# Editing a minibinder against aq_1241

The target is the uncharacterized protein aq_1241 from Aquifex aeolicus: MKWIFLLLSLLIYSCQELPKKYQTPEGKKILEKYKKQYVKGVVILDDKLKEKIPKGERYLIIAVMKEGSSRPVAVLRVKNPDFPYRFKITGKHKIVPEDFIEGKLMLTARISKEPTAGFKRGDLYGFAQAQAGDEDVKILINQVFEEKEK

The starting binder has 94 residues: DEDDFEDLDLDTDAALAKRKKIKEEMLEQVRNRPELREQVRAMLENEELELAFLIDLREQSQAQGGDDAYILSLAMHDFNQSEEYKELEEEIRQ

Co-folded model of the target and the binder:
Amino acid sequence: MKWIFLLLSLLIYSCQELPKKYQTPEGKKILEKYKKQYVKGVVILDDKLKEKIPKGERYLIIAVMKEGSSRPVAVLRVKNPDFPYRFKITGKHKIVPEDFIEGKLMLTARISKEPTAGFKRGDLYGFAQAQAGDEDVKILINQVFEEKEK
Amino acid sequence: DEDDFEDLDLDTDAALAKRKKIKEEMLEQVRNRPELREQVRAMLENEELELAFLIDLREQSQAQGGDDAYILSLAMHDFNQSEEYKELEEEIRQ
């Protein structure tokens, strides 16, 4: 637990200025590569599903996966959302500390009574493909999840 | 079908308590230590510095591994979203 504060202390004592490794042409290319670690857009609820929104407390969960992965790198959770819902997902929303929001992405949006991981029977959802740095992604929630038997 | 969190022990009562404790400790440290407030200020004013910090943190997290790295990331997420930090951020900008 205390190691995060040690990490922050090390960086503070060494750097209020850009570290020298990032001042080289190679370092600047690394910074440029990751400058677009975000995605912006809007979640739109299909009119046909408006009457199926859970009554009472509900959540919008927006998950970002890198192409080819089912594990999200970032998650934004919103209590009692209004639609259309505009979002910006950045490094602040990461749940995988060793990964970045980069490259080709798959975004999911779902409306659920529960803020937990995993789709539940009756959740409303939709998908969108995107590229890191996209600012106009549209996620249409137009499907109802049918749970697999366990 | 796999749940996104089933591979990790992140939703136990112990993990959630640890996550909350880290968030509270981060708030206390930034509130009470001028050098941390200056680092936060520097990163607020310089996106490249913040990005460099995040890249270095990623490398250090990869060296640690395990559930603690995920709990830390979730705690940093909670910290950045907290109203307490937003108030500190506004004070630091002044």

At the site, binder helix 3 lies against the target's Y22, L31 and Y34, flanked by K21 and K35, while helix 4 meets the target's K92–P97 stretch. All structures and outcomes here are computed, with nothing measured in a lab. Each step edits the best binder so far, called the reference.

## 1. What do Q39M and L74S do?

Predicted binding is essentially unchanged, so neither is kept. On helix 2, Q39 only grazes the target, whereas methionine packs against its L7, L11, Y13 and S14. However, the pose shifts and helix 3 loses packing on target F100, so gains and losses may cancel.

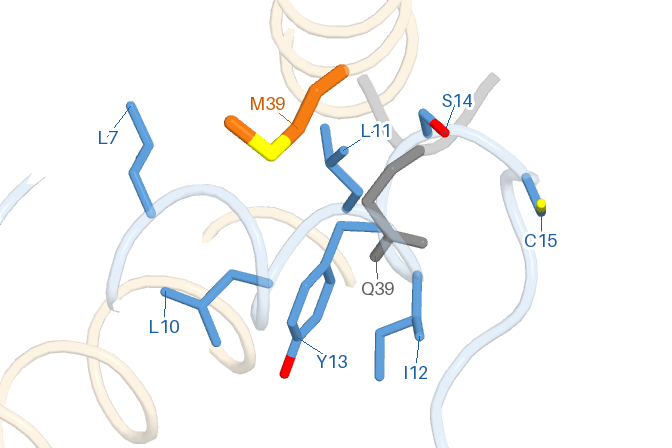
Q39M, with the old side chain gray, the new one orange, and target residues including L7, L11 and Y13 blue. Only one of the repeated predictions is pictured each time, with dashes for its possible hydrogen bonds; a bond that most other predictions lack is treated as absent in the text.

## 2. How do L49Y and I55M fare?

The pair underperforms in silico and is dropped. In the reference, L49 touches target Q16, and I55 sits among the target aromatics Y22, Y34 and F100. A bulkier tyrosine or more flexible methionine may fit poorly, but the variant cannot be placed reliably.

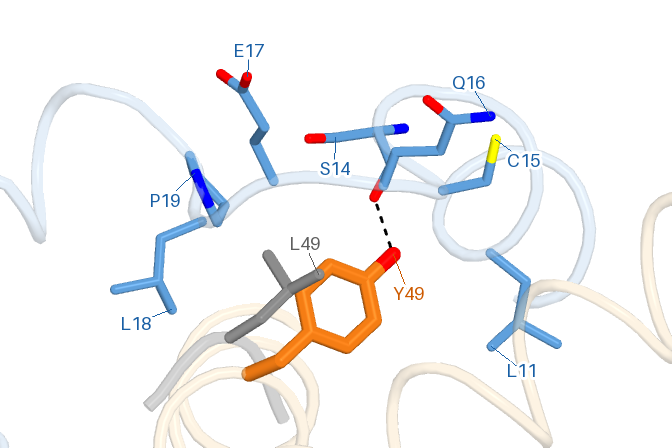
L49Y beside target Q16, E17 and L18.

## 3. What about L49S and F53S?

They are predicted to weaken binding, and the reference stands. Serines replace two hydrophobic side chains on helix 3: L49, which meets target Q16, and F53, which has no stable partner. The resulting pose is uncertain, leaving the cause open.

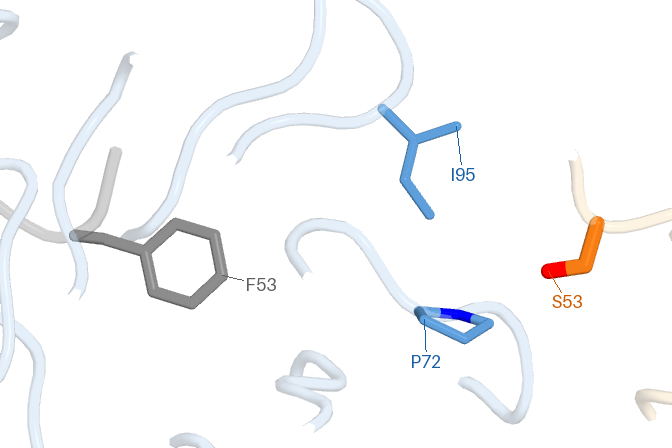
F53S with target P72 and I95, the old binder overlaid on the new pose.

## 4. What follows from E6W and D56I?

The predicted effect is neutral, and neither is adopted. Loop residue E6 only brushes target K150, but D56 forms a salt bridge with target K21 and a hydrogen bond with Y22. Isoleucine can make neither, and the doubtful pose does not explain the tie.

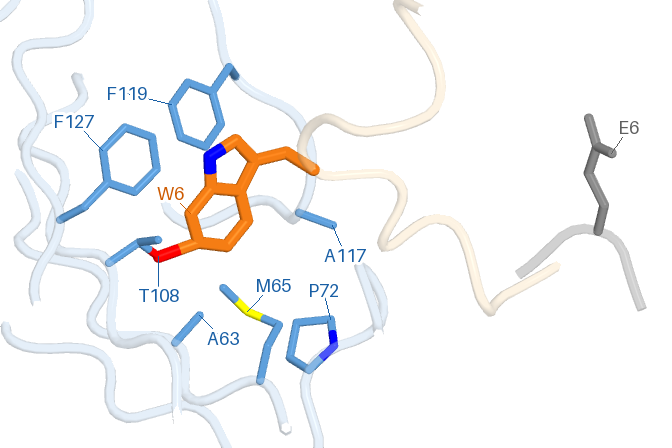
E6W with target M65, P72 and F119, the old binder superimposed on the new pose.

## 5. What happens with L49A and I55A?

This variant is less likely to bind, by the model, and is set aside. Alanine probably reaches too little of target Q16 or the aromatics around Y22, though no dependable pose confirms this. As in step 2, the two positions' effects cannot be separated.

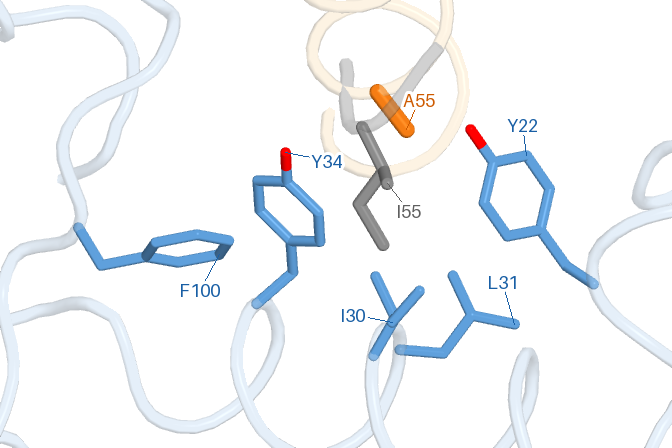
I55A facing target Y22, Y34 and F100.

## 6. How do F53Y and Q81N compare?

They outperform the reference in silico and are carried forward. Unlike F53, Y53 packs steadily against target L10 and L11. On helix 4, Q81 skims target K92 and H93, while the shorter asparagine meets target L76 and hydrogen-bonds to the R77 backbone. Either edit could account for the gain.

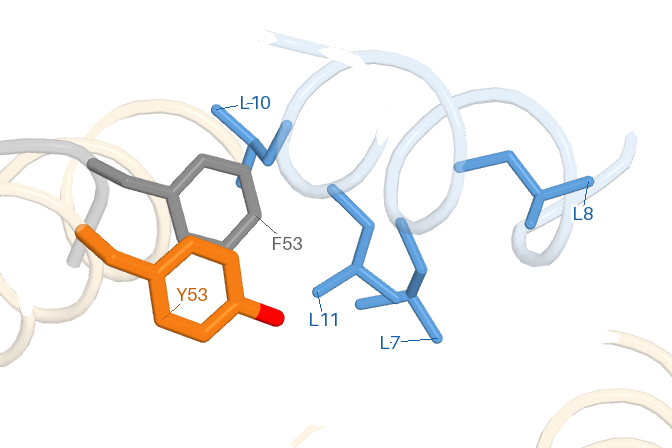
F53Y near target L7, L10 and L11.

## 7. What comes of L51I and N80W?

They are expected to enhance affinity, and both stay. I51 keeps leucine's target partners, L31, Y34 and K35. W80 still lies against target K92 but gives up asparagine's hydrogen bond to that backbone. Elsewhere, binder E48 gains a salt bridge to target K35, which may contribute, since the edited residues gain no partners.

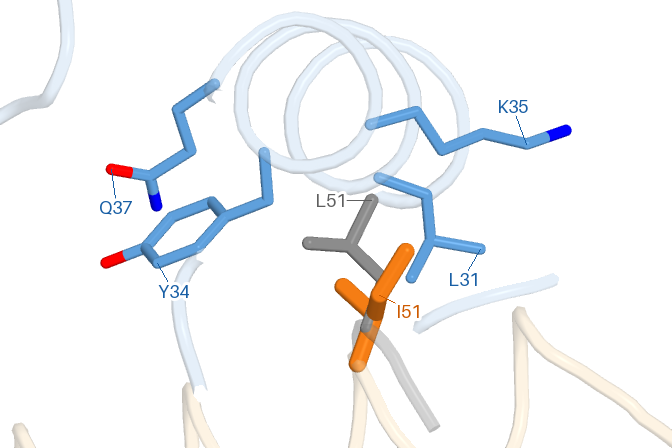
L51I against target L31, Y34 and K35.

## 8. What do E25Q, L74Y and W80Y do together?

The predicted effect is positive, making this the reference. On helix 1, position 25 loosens its contact with target I4. On helix 4, the tyrosines inherit the existing packing, Y74 on target I95 and Y80 on K92. Their rings may cover those aliphatic side chains well, but the contacts single out no cause.

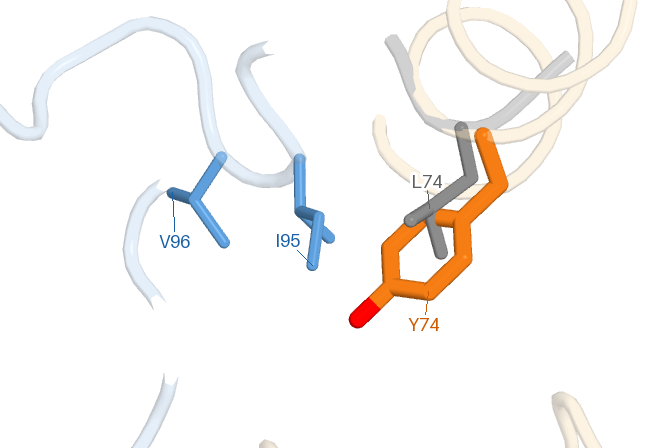
L74Y beside target I95 and V96.

## 9. What is the effect of D13P and N46D?

The variant performs about equally in silico, so the reference remains. Position 13 in helix 1 and position 46 in a loop make no lasting contact with the target before or after, which fits the result.

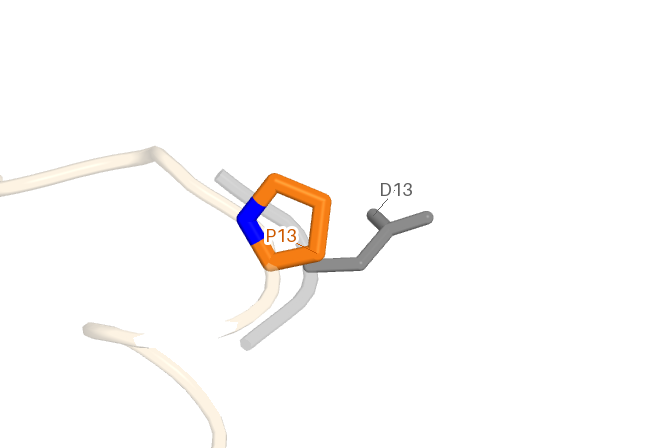
D13P, with no target residue near enough to draw.

## 10. How do L57S and H77N turn out?

They are predicted to strengthen binding and join the reference. S57 gives up leucine's contact with target L7. Like histidine, N77 hydrogen-bonds to target R77 and packs against I95, but its bonds to the target backbone move from H93 and K94 to V75 and H93. The compact amide may bridge these segments better, although it is never tested alone.

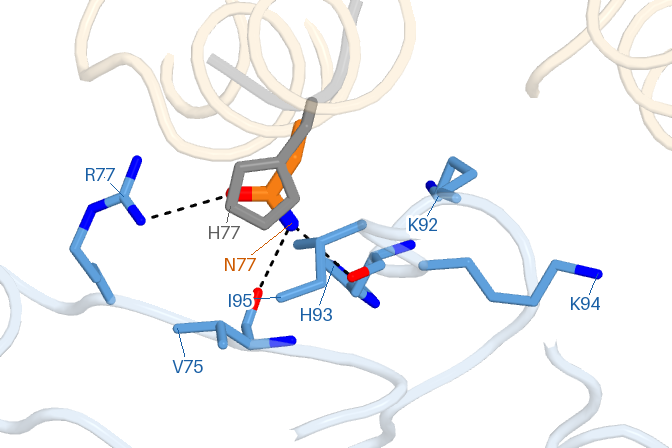
H77N among target V75, R77, H93 and I95.

## 11. What about L8Q and E48Y?

Affinity is expected to fall sharply, and both are discarded. Loop residue L8 hardly reaches target R71, whereas E48 forms salt bridges with target K28 and K35. Losing that acid between two lysines is the likelier cause, though the edits come together and the new placement is unreliable.

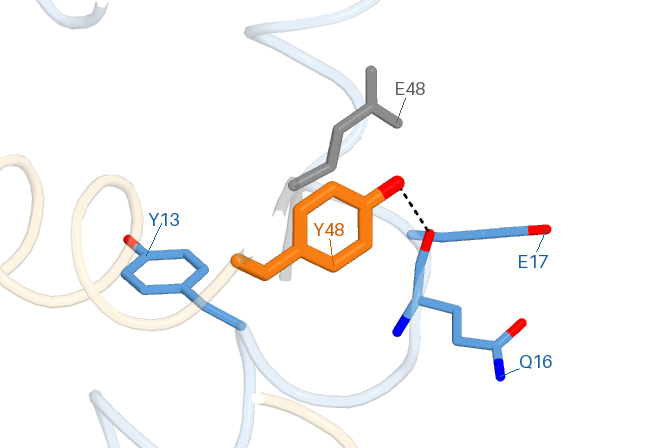
E48Y with target Y13, Q16 and E17, the old binder overlaid on the new pose.

## 12. What do Q25E and E89K change?

The predicted effect is strongly negative, so the reference holds. Position 25 returns to its original glutamate, now touching target W3. On helix 5, E89K replaces a salt bridge to target K92 with a positive charge close to that lysine. Turning attraction into repulsion plausibly explains much of the loss.

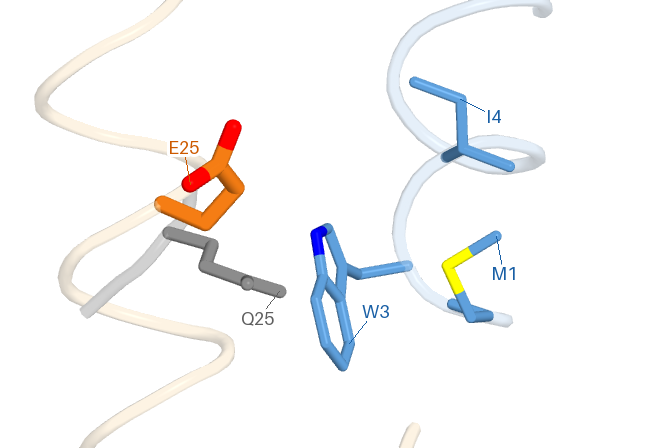
Q25E near target M1, W3 and I4.

## 13. How does the binder respond to L8F and Y53D?

It underperforms badly in silico, and neither edit is kept. L8 is peripheral, but Y53 packs against target L10 and Y13 and makes a backbone hydrogen bond to Y13. A short, charged aspartate seems ill suited to that hydrophobic patch, though the variant has no trustworthy pose.

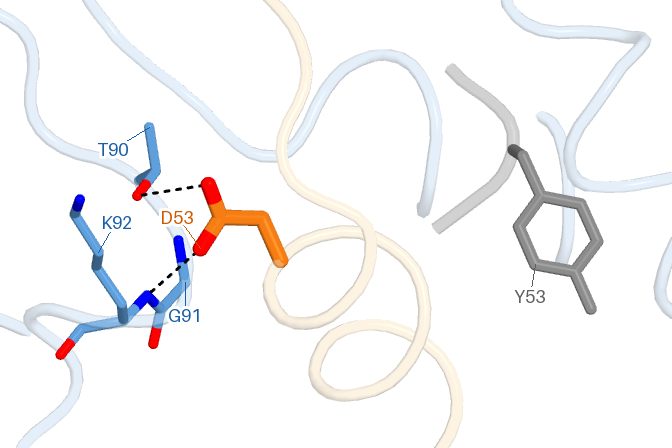
Y53D with target T90, G91 and K92, the old binder superimposed on the new pose.

## 14. What if Y53D comes with Q62A?

This design is far less likely to bind, by the model, and is rejected. Besides removing the tyrosine ring, it trims Q62, which rests on target P97. The pose is again uncertain. Two large losses sharing Y53D point to that edit, without isolating it.

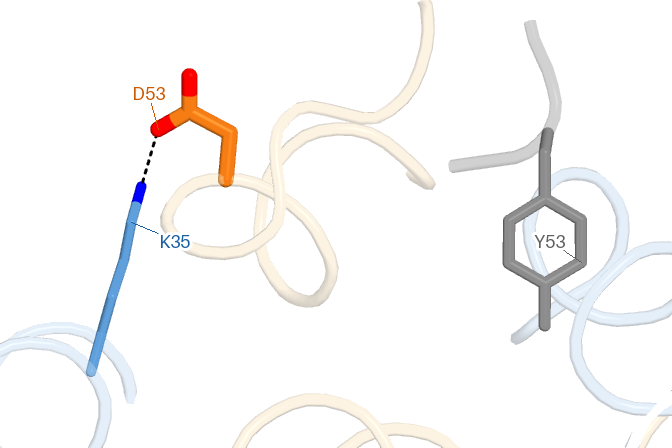
Y53D with target K35, the old binder laid over the new pose.

## 15. What results from D56M and Y70N?

They are expected to reduce affinity and are not retained. M56 packs against target Y13, P19 and Y22, but forfeits aspartate's hydrogen bonds to both tyrosines and its salt bridge to target K21. On helix 4, N70 loses tyrosine's hydrogen bonds to target R71 and E98 and its packing on R71 and P97. Since step 4 tolerates losing D56, Y70N may matter more, though that step uses an earlier reference and has a doubtful pose.

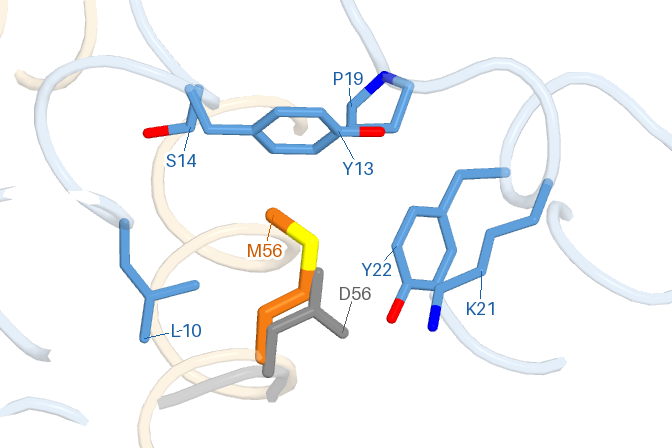
D56M among target Y13, P19, K21 and Y22.

## Which design comes out best?

The reference from step 10 far outperforms the start in silico and has a confidently predicted interface. It carries E25Q, L51I, F53Y, L57S, L74Y, H77N, N80Y and Q81N.

Its sequence is: DEDDFEDLDLDTDAALAKRKKIKEQMLEQVRNRPELREQVRAMLENEELEIAYLIDSREQSQAQGGDDAYILSYAMNDFYNSEEYKELEEEIRQ

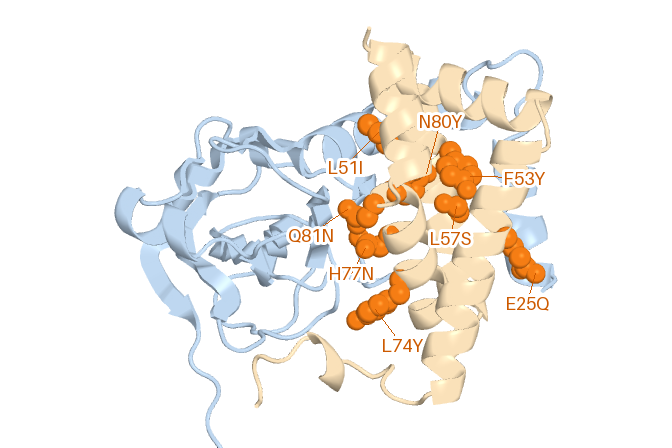
The final complex, with the target pale blue, the binder pale orange, and side chains that differ from the start as orange spheres.

## What does this target want from a binder?

On binder helix 3, the predictions favor hydrophobic packing: I51 and I55 against the target's Y22, L31 and Y34 patch, and an aromatic Y53 against target L10 and Y13. On helix 4, they favor short amides at 77 and 81 that hydrogen-bond to the target backbone around V75, with tyrosines at 70, 74 and 80 covering target P97, I95 and K92. Acids at binder positions 48 and 89 complement target K28, K35 and K92.

The predictions disfavor aspartate at binder position 53, losing the acid at 48, a positive charge at 89, and the paired replacements tried at 49 and 55 or at 56 and 70. Because every step combines edits, each single-position preference remains an inference.